# Reading a minibinder's interface with the ATP synthase epsilon chain

The target, from the ATP synthase epsilon chain of Candidatus Pelagibacterales: MSEKFKLEIITPEKSILKSEAAEVTLPSFEGEMGVLKDHIPLITFLRPGIISIKNENQNEKKFYVEEGIVEFSNNNLLILTSIIKDLENFEQNIVSKLLEEAEKKLRDDNSTDKEKYIISYKIDTLKQINQ

The starting design, a minibinder of 78 residues: NNPILSPAEQAELQARYNALFGRLYEQLKAGVERAKSDPSVTEREREGLRDLIEIAVAVARGLGSEGYAKKFKPLLSQ

The site is a largely hydrophobic face formed by the target's strands, with Phe45, Ile69 and Leu80 in the middle and charged residues such as Glu8, Glu71 and Lys114 around it. The binder lays two helices across this face. Helix 1 presents Leu13, Arg16, Tyr17, Leu20, Phe21, Arg23 and Leu24, while helix 2 presents Leu52, Glu54, Ile55, Ala56, Val59 and Leu63.

All structures and outcomes here come from computation, not from experiment. Each candidate is compared with the baseline, meaning the best design so far.

## The hydrophobic face and the binder's N-terminus

What happens with Y17A+V59Y, which removes a tyrosine from helix 1 and adds one to helix 2? The candidate scores above the starting design and becomes the baseline. Tyr17 rests on the target's Pro12 and Leu80, whereas alanine keeps only Leu80. Val59 meets the target's Phe45, Gly68 and Ile69; tyrosine gives up Ile69, adds Phe29 and Glu67, and hydrogen-bonds to the backbone of Leu46.

The binder's Phe21 also gains the target's Leu80, and its Leu24 gains Ile43 and Ile69. A smaller residue at 17 may let helix 1 settle while Tyr59 anchors helix 2, but the two effects cannot be separated.

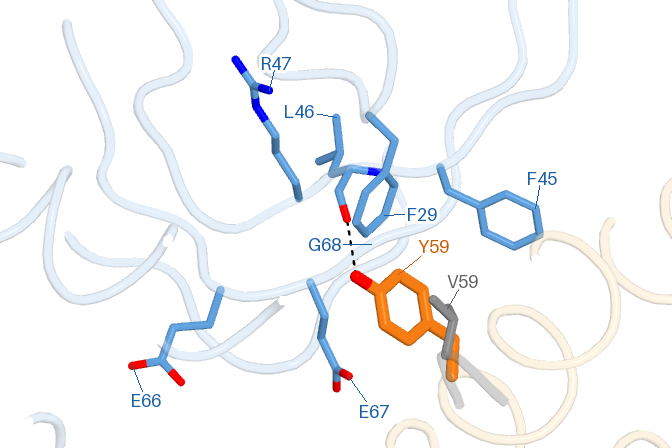
V59Y beside the target's Phe29, Phe45, Leu46 and Glu67, with the old side chain gray, the new one orange and target residues blue. Each close-up shows one of several predicted models, with close polar atoms joined by dashes; a bond that most other predictions lack is treated as absent in the text.

Does N1S+N2R, in the binder's opening loop, make a difference? It scores level with the baseline and is set aside. Neither residue at position 1 has a lasting contact. Asn2 only grazes the target's Ser15 and Ile16, while arginine lies against Ile16 but brings its positive charge near the target's Lys14, which may offset the added packing.

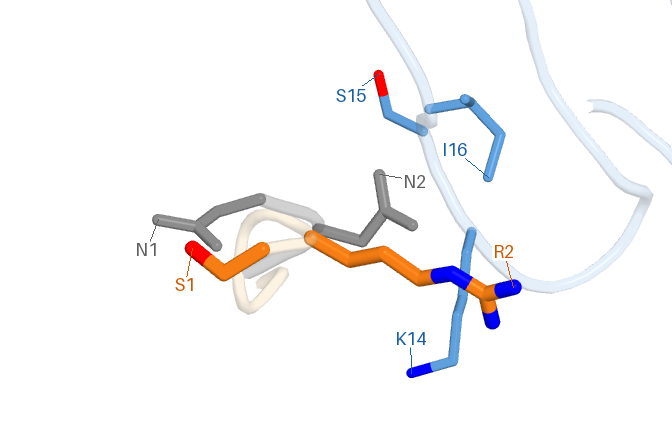
N1S+N2R with the target's Lys14, Ser15 and Ile16.

How does L24R+L63I fare, replacing a leucine on each helix? The pair is computed to be neutral, so both leucines stay. Arg24 preserves the contacts with the target's Ile43, Phe45 and Ile69, as its long hydrocarbon stem allows, and adds a hydrogen bond to the Ile43 backbone. Ile63 keeps the target's Pro12 and Leu80 but loses Ile69, Thr81 and Ser82. Packing shifts elsewhere too, and gains and losses plausibly cancel.

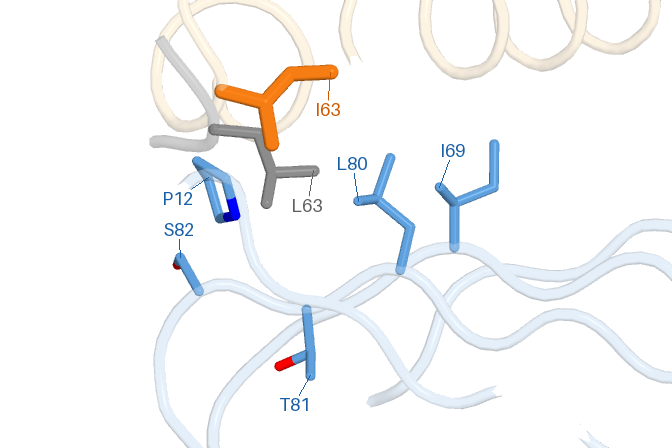
L63I among the target's Pro12, Ile69, Leu80, Thr81 and Ser82.

What about A17S+L20V, about a turn apart on helix 1? This candidate scores below the baseline and is dropped. Serine touches the target's Leu80 just as alanine does. Leu20 sits against the target's Ile43, Ile69, Glu71 and Leu80, but valine, a carbon shorter, only skims that area, and the binder's Leu24 loses Ile69. Looser packing is a likely cause, although the polar serine could contribute.

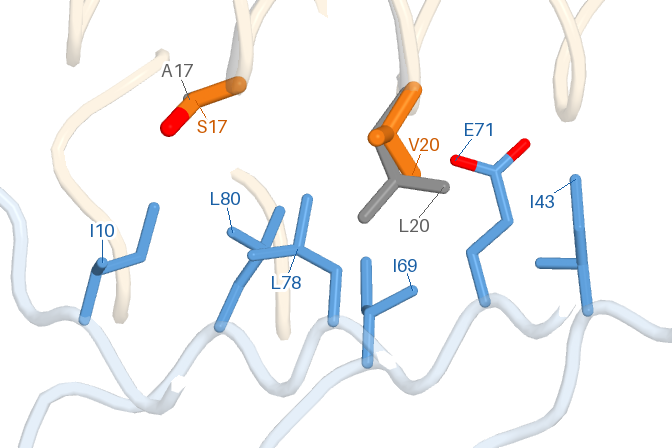
A17S+L20V with the target's Ile10, Ile43, Ile69, Glu71, Leu78 and Leu80.

What comes of placing an amide on each helix with R16N+L63Q? It is computed to be strongly unfavorable and goes no further. In the baseline, Arg16 forms a salt bridge with the target's Glu8, and Leu63 covers Pro12, Ile69 and the stretch from Leu80 to Ser82. The candidate cannot be placed reliably on the target, so its contacts are unknown. Removing the charge, putting a polar group on a hydrophobic patch, or both could be responsible.

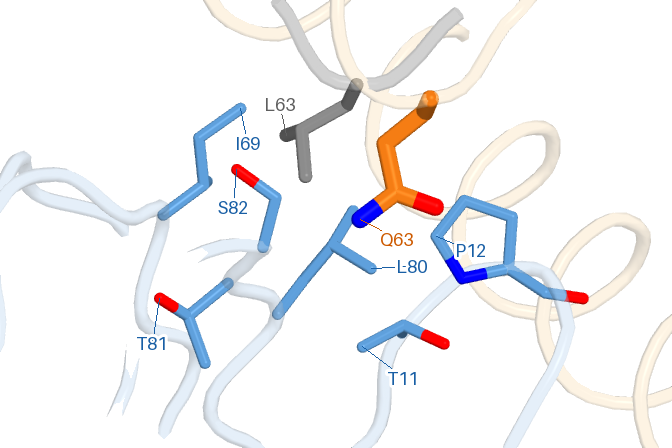
L63Q, overlaid on the baseline's pose, with the target's Pro12, Ile69, Leu80, Thr81 and Ser82.

## The charged rim

Does an aromatic ring early in helix 1, Q10Y, change the ranking? The candidate scores about the same, and the baseline stands. Gln10 has no stable partner, while tyrosine leans on the target's Glu13, and the binder's Gln14 gains a hydrogen bond to the backbone of the target's Pro12. These contacts on a peripheral loop may be too exposed to water to add much.

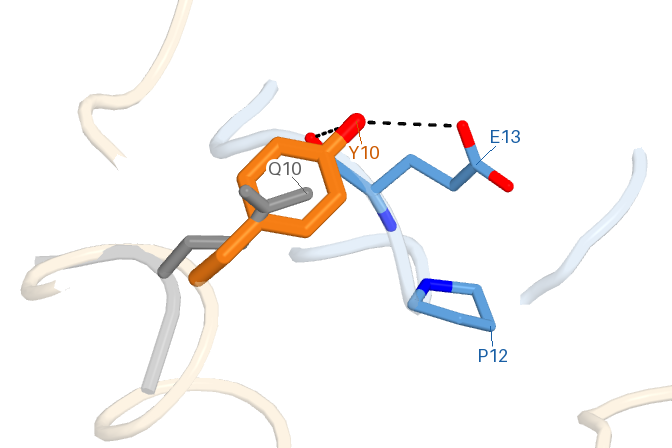
Q10Y next to the target's Pro12 and Glu13.

And if E54W trades a charge on helix 2 for a large ring? The swap is computed to be neutral and is not kept. Glu54 makes a salt bridge with the target's Lys114; tryptophan instead lies against Lys114 and Ile118, while the binder's Leu24 slips off Ile69. The new nonpolar contact seems roughly to repay what is lost.

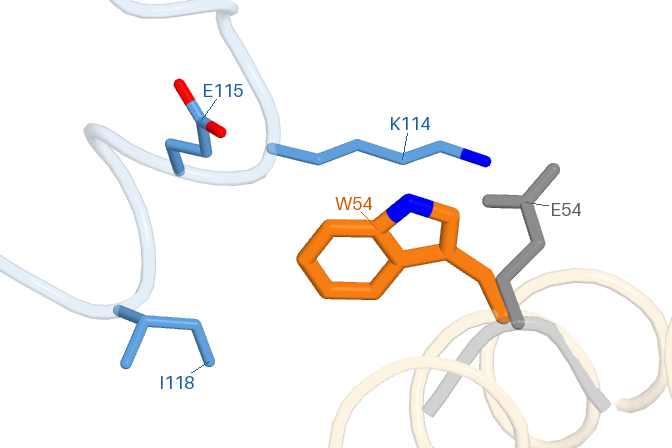
E54W beside the target's Lys114, Glu115 and Ile118.

What does R16K do, exchanging one positive residue for another on helix 1? It scores above the baseline and is carried forward. Lysine retains the salt bridge to the target's Glu8 and also packs against that residue, despite coming near the like charge of the target's Lys18. Its slimmer end may fit beside Glu8 more easily than arginine's broad guanidinium group.

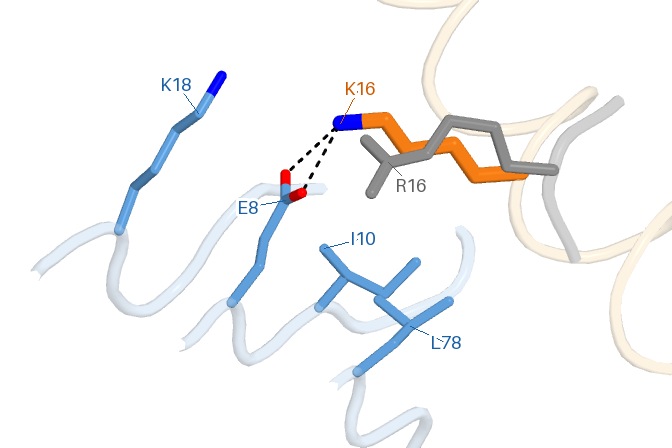
R16K with the target's Glu8, Ile10, Lys18 and Leu78.

## The middle of helix 1 and the end of helix 2

How does L20V behave on its own? It scores far below the baseline, so leucine stays. Where Leu20 fits against the target's Ile43, Ile69, Glu71 and Leu80, valine makes only glancing contact with Ile69, Glu71 and Leu78. Here the loss belongs to a single swap. In this setting valine appears too short to fill the space, and its branching next to the backbone also suits a helix less well.

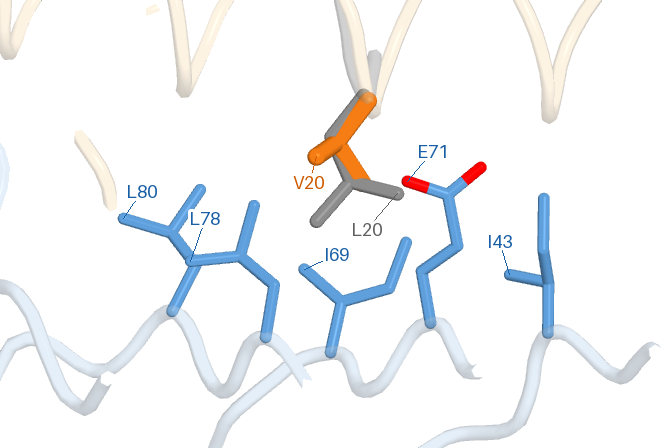
L20V among the target's Ile43, Ile69, Glu71, Leu78 and Leu80.

What if G62N adds a side chain late in helix 2? The result is level with the baseline, which keeps its glycine. Gly62 hardly reaches the target's Glu67 and Ser82, whereas asparagine contacts Glu67 and hydrogen-bonds to it. Such a bond may earn little because both partners give up bonds to water to form it.

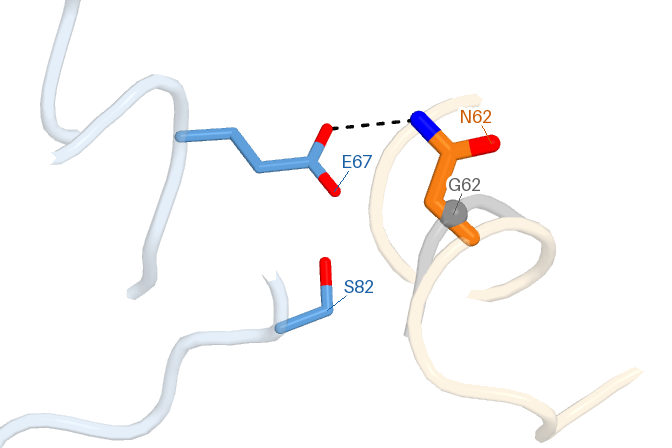
G62N near the target's Glu67 and Ser82.

How does a larger residue do at position 20, with L20F? The swap is computed to be highly unfavorable and is discarded. No dependable bound arrangement emerges, so there are no new contacts to inspect. A rigid ring may not fit where leucine lies among the target's Ile43, Ile69, Glu71 and Leu80, which suggests that shape matters here as well as hydrophobicity.

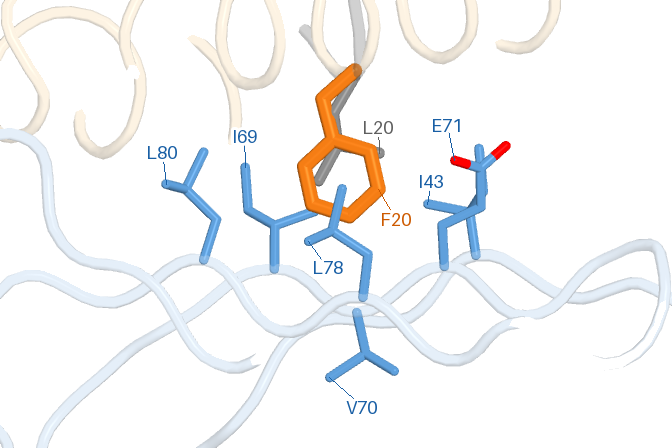
L20F with the target's Ile43, Ile69, Val70, Glu71, Leu78 and Leu80.

Does the picture at position 62 change alongside a terminal swap, in N1Q+G62N? This candidate ties with the baseline, and neither swap is retained. Gln1, like Asn1, finds no regular partner on the target. Asn62 repeats its hydrogen bond to the target's Glu67, again with no evident benefit.

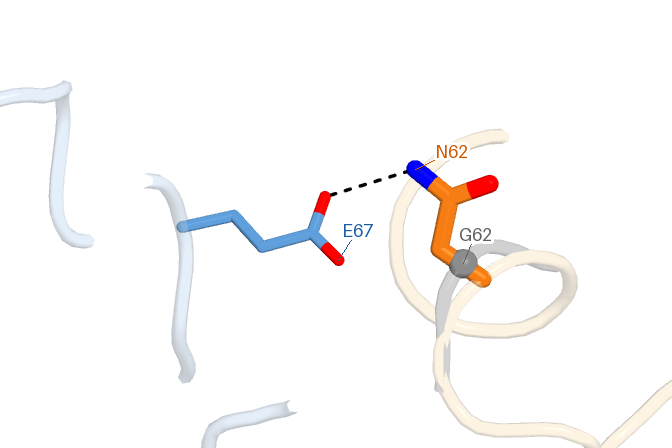
G62N beside the target's Glu67.

## Around the target's Phe45 and Glu71

What follows when L52S puts a small polar residue on helix 2? The swap is computed to be favorable, and the candidate becomes the baseline. Leu52 rests on the target's Phe45, while serine only brushes the ring. The contacts do not explain the improvement, but they do indicate that this leucine's contact is dispensable.

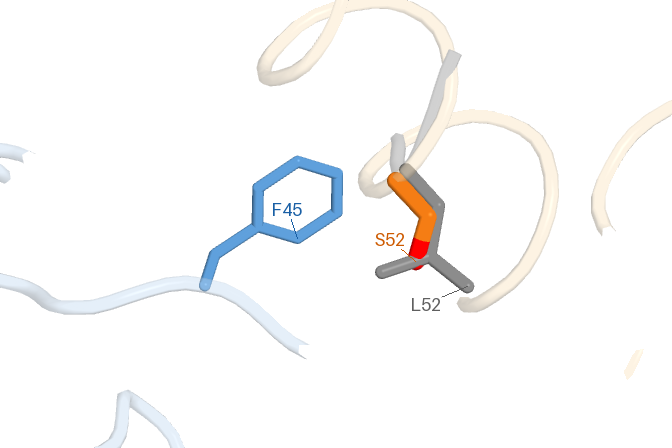
L52S next to the target's Phe45.

What if two neighbors on helix 1 shrink together, in L20V+F21L? The candidate scores on a par with the baseline and is not adopted. Val20 lacks leucine's contacts with the target's Ile43 and Ile69, but this time sits against Glu71, Leu78 and Leu80. Phe21 covers the target's Ile69 and Leu80, whereas Leu21 merely grazes Ile69. On helix 2, Tyr59 gains the target's Ile69 and Leu63 loses Ser82.

A smaller neighbor may let valine approach the strands. The baseline now also carries Ser52, however, so the tolerance cannot be assigned to F21L alone.

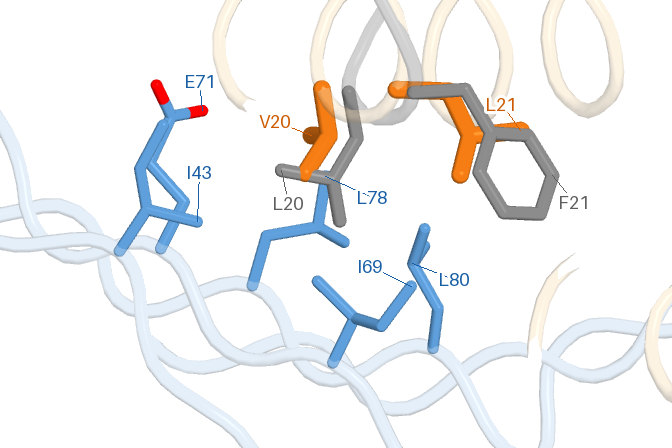
L20V+F21L among the target's Ile43, Ile69, Glu71, Leu78 and Leu80.

What is the effect of R23M, which keeps a long side chain on helix 1 but removes its charge? It scores below the baseline, and arginine remains. Both residues lie against the target's Glu71, but only arginine forms a salt bridge with it. Since the packing persists, the lost charge pair is the likeliest explanation.

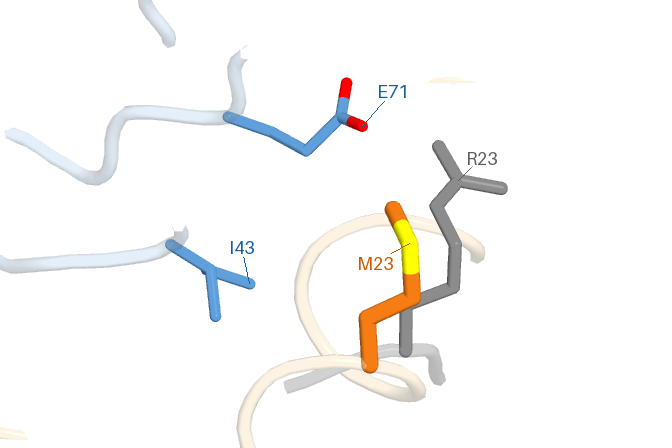
R23M with the target's Ile43 and Glu71.

Where does L20V+I55R rank, with one swap on each helix? It scores far below the baseline and is left behind. Val20 keeps the target's Glu71 and Leu80 but loses Ile43 and Ile69. Arg55 meets the target's Phe29 and Phe45 as isoleucine does, though it brings a charge to that aromatic patch. The binder's Tyr59 gains Ile69, while Leu24 loses it and Leu63 loses Thr81. Since L20V is costly alone in an earlier baseline, arginine's share is uncertain.

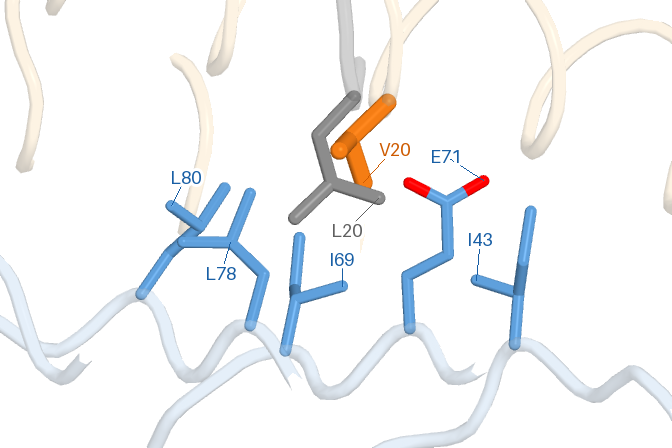
L20V beside the target's Ile43, Ile69, Glu71, Leu78 and Leu80.

## The interface as a whole

The best design carries R16K+Y17A+L52S+V59Y. It scores far above the start, and its interface is predicted with confidence.

Its sequence: NNPILSPAEQAELQAKANALFGRLYEQLKAGVERAKSDPSVTEREREGLRDSIEIAVAYARGLGSEGYAKKFKPLLSQ

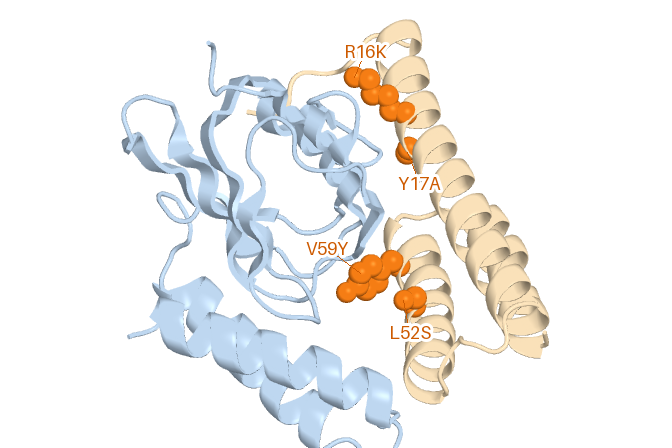
The whole final complex, with the target pale blue, the binder pale orange and the side chains that differ from the start as orange spheres.

The predictions favor a binder that covers the target's Ile43, Phe45, Ile69 and Leu80 with closely fitting nonpolar side chains. On helix 1, that means Leu20 supported by Phe21 and Leu24; on helix 2, it means Ile55, Ala56 and Leu63. Small Ala17 and large Tyr59 are favored as a pair, with the tyrosine reaching the backbone of the target's Leu46. At binder position 52, serine is preferred to leucine.

Around that center, the predictions favor positive residues facing the target's glutamates: lysine over arginine at 16 for Glu8, and arginine over methionine at 23 for Glu71. The binder's Asp51 and Glu54 pair with the target's Lys114, although tryptophan does about as well at 54.

The swaps to avoid are phenylalanine at 20, loss of the charge at 23, and the combination of Asn16 and Gln63. Valine at 20 is also a poor bet, holding level only in the candidate with Leu21 and Ser52. Extra contacts from binder positions 2, 10 and 62 bring no computed advantage.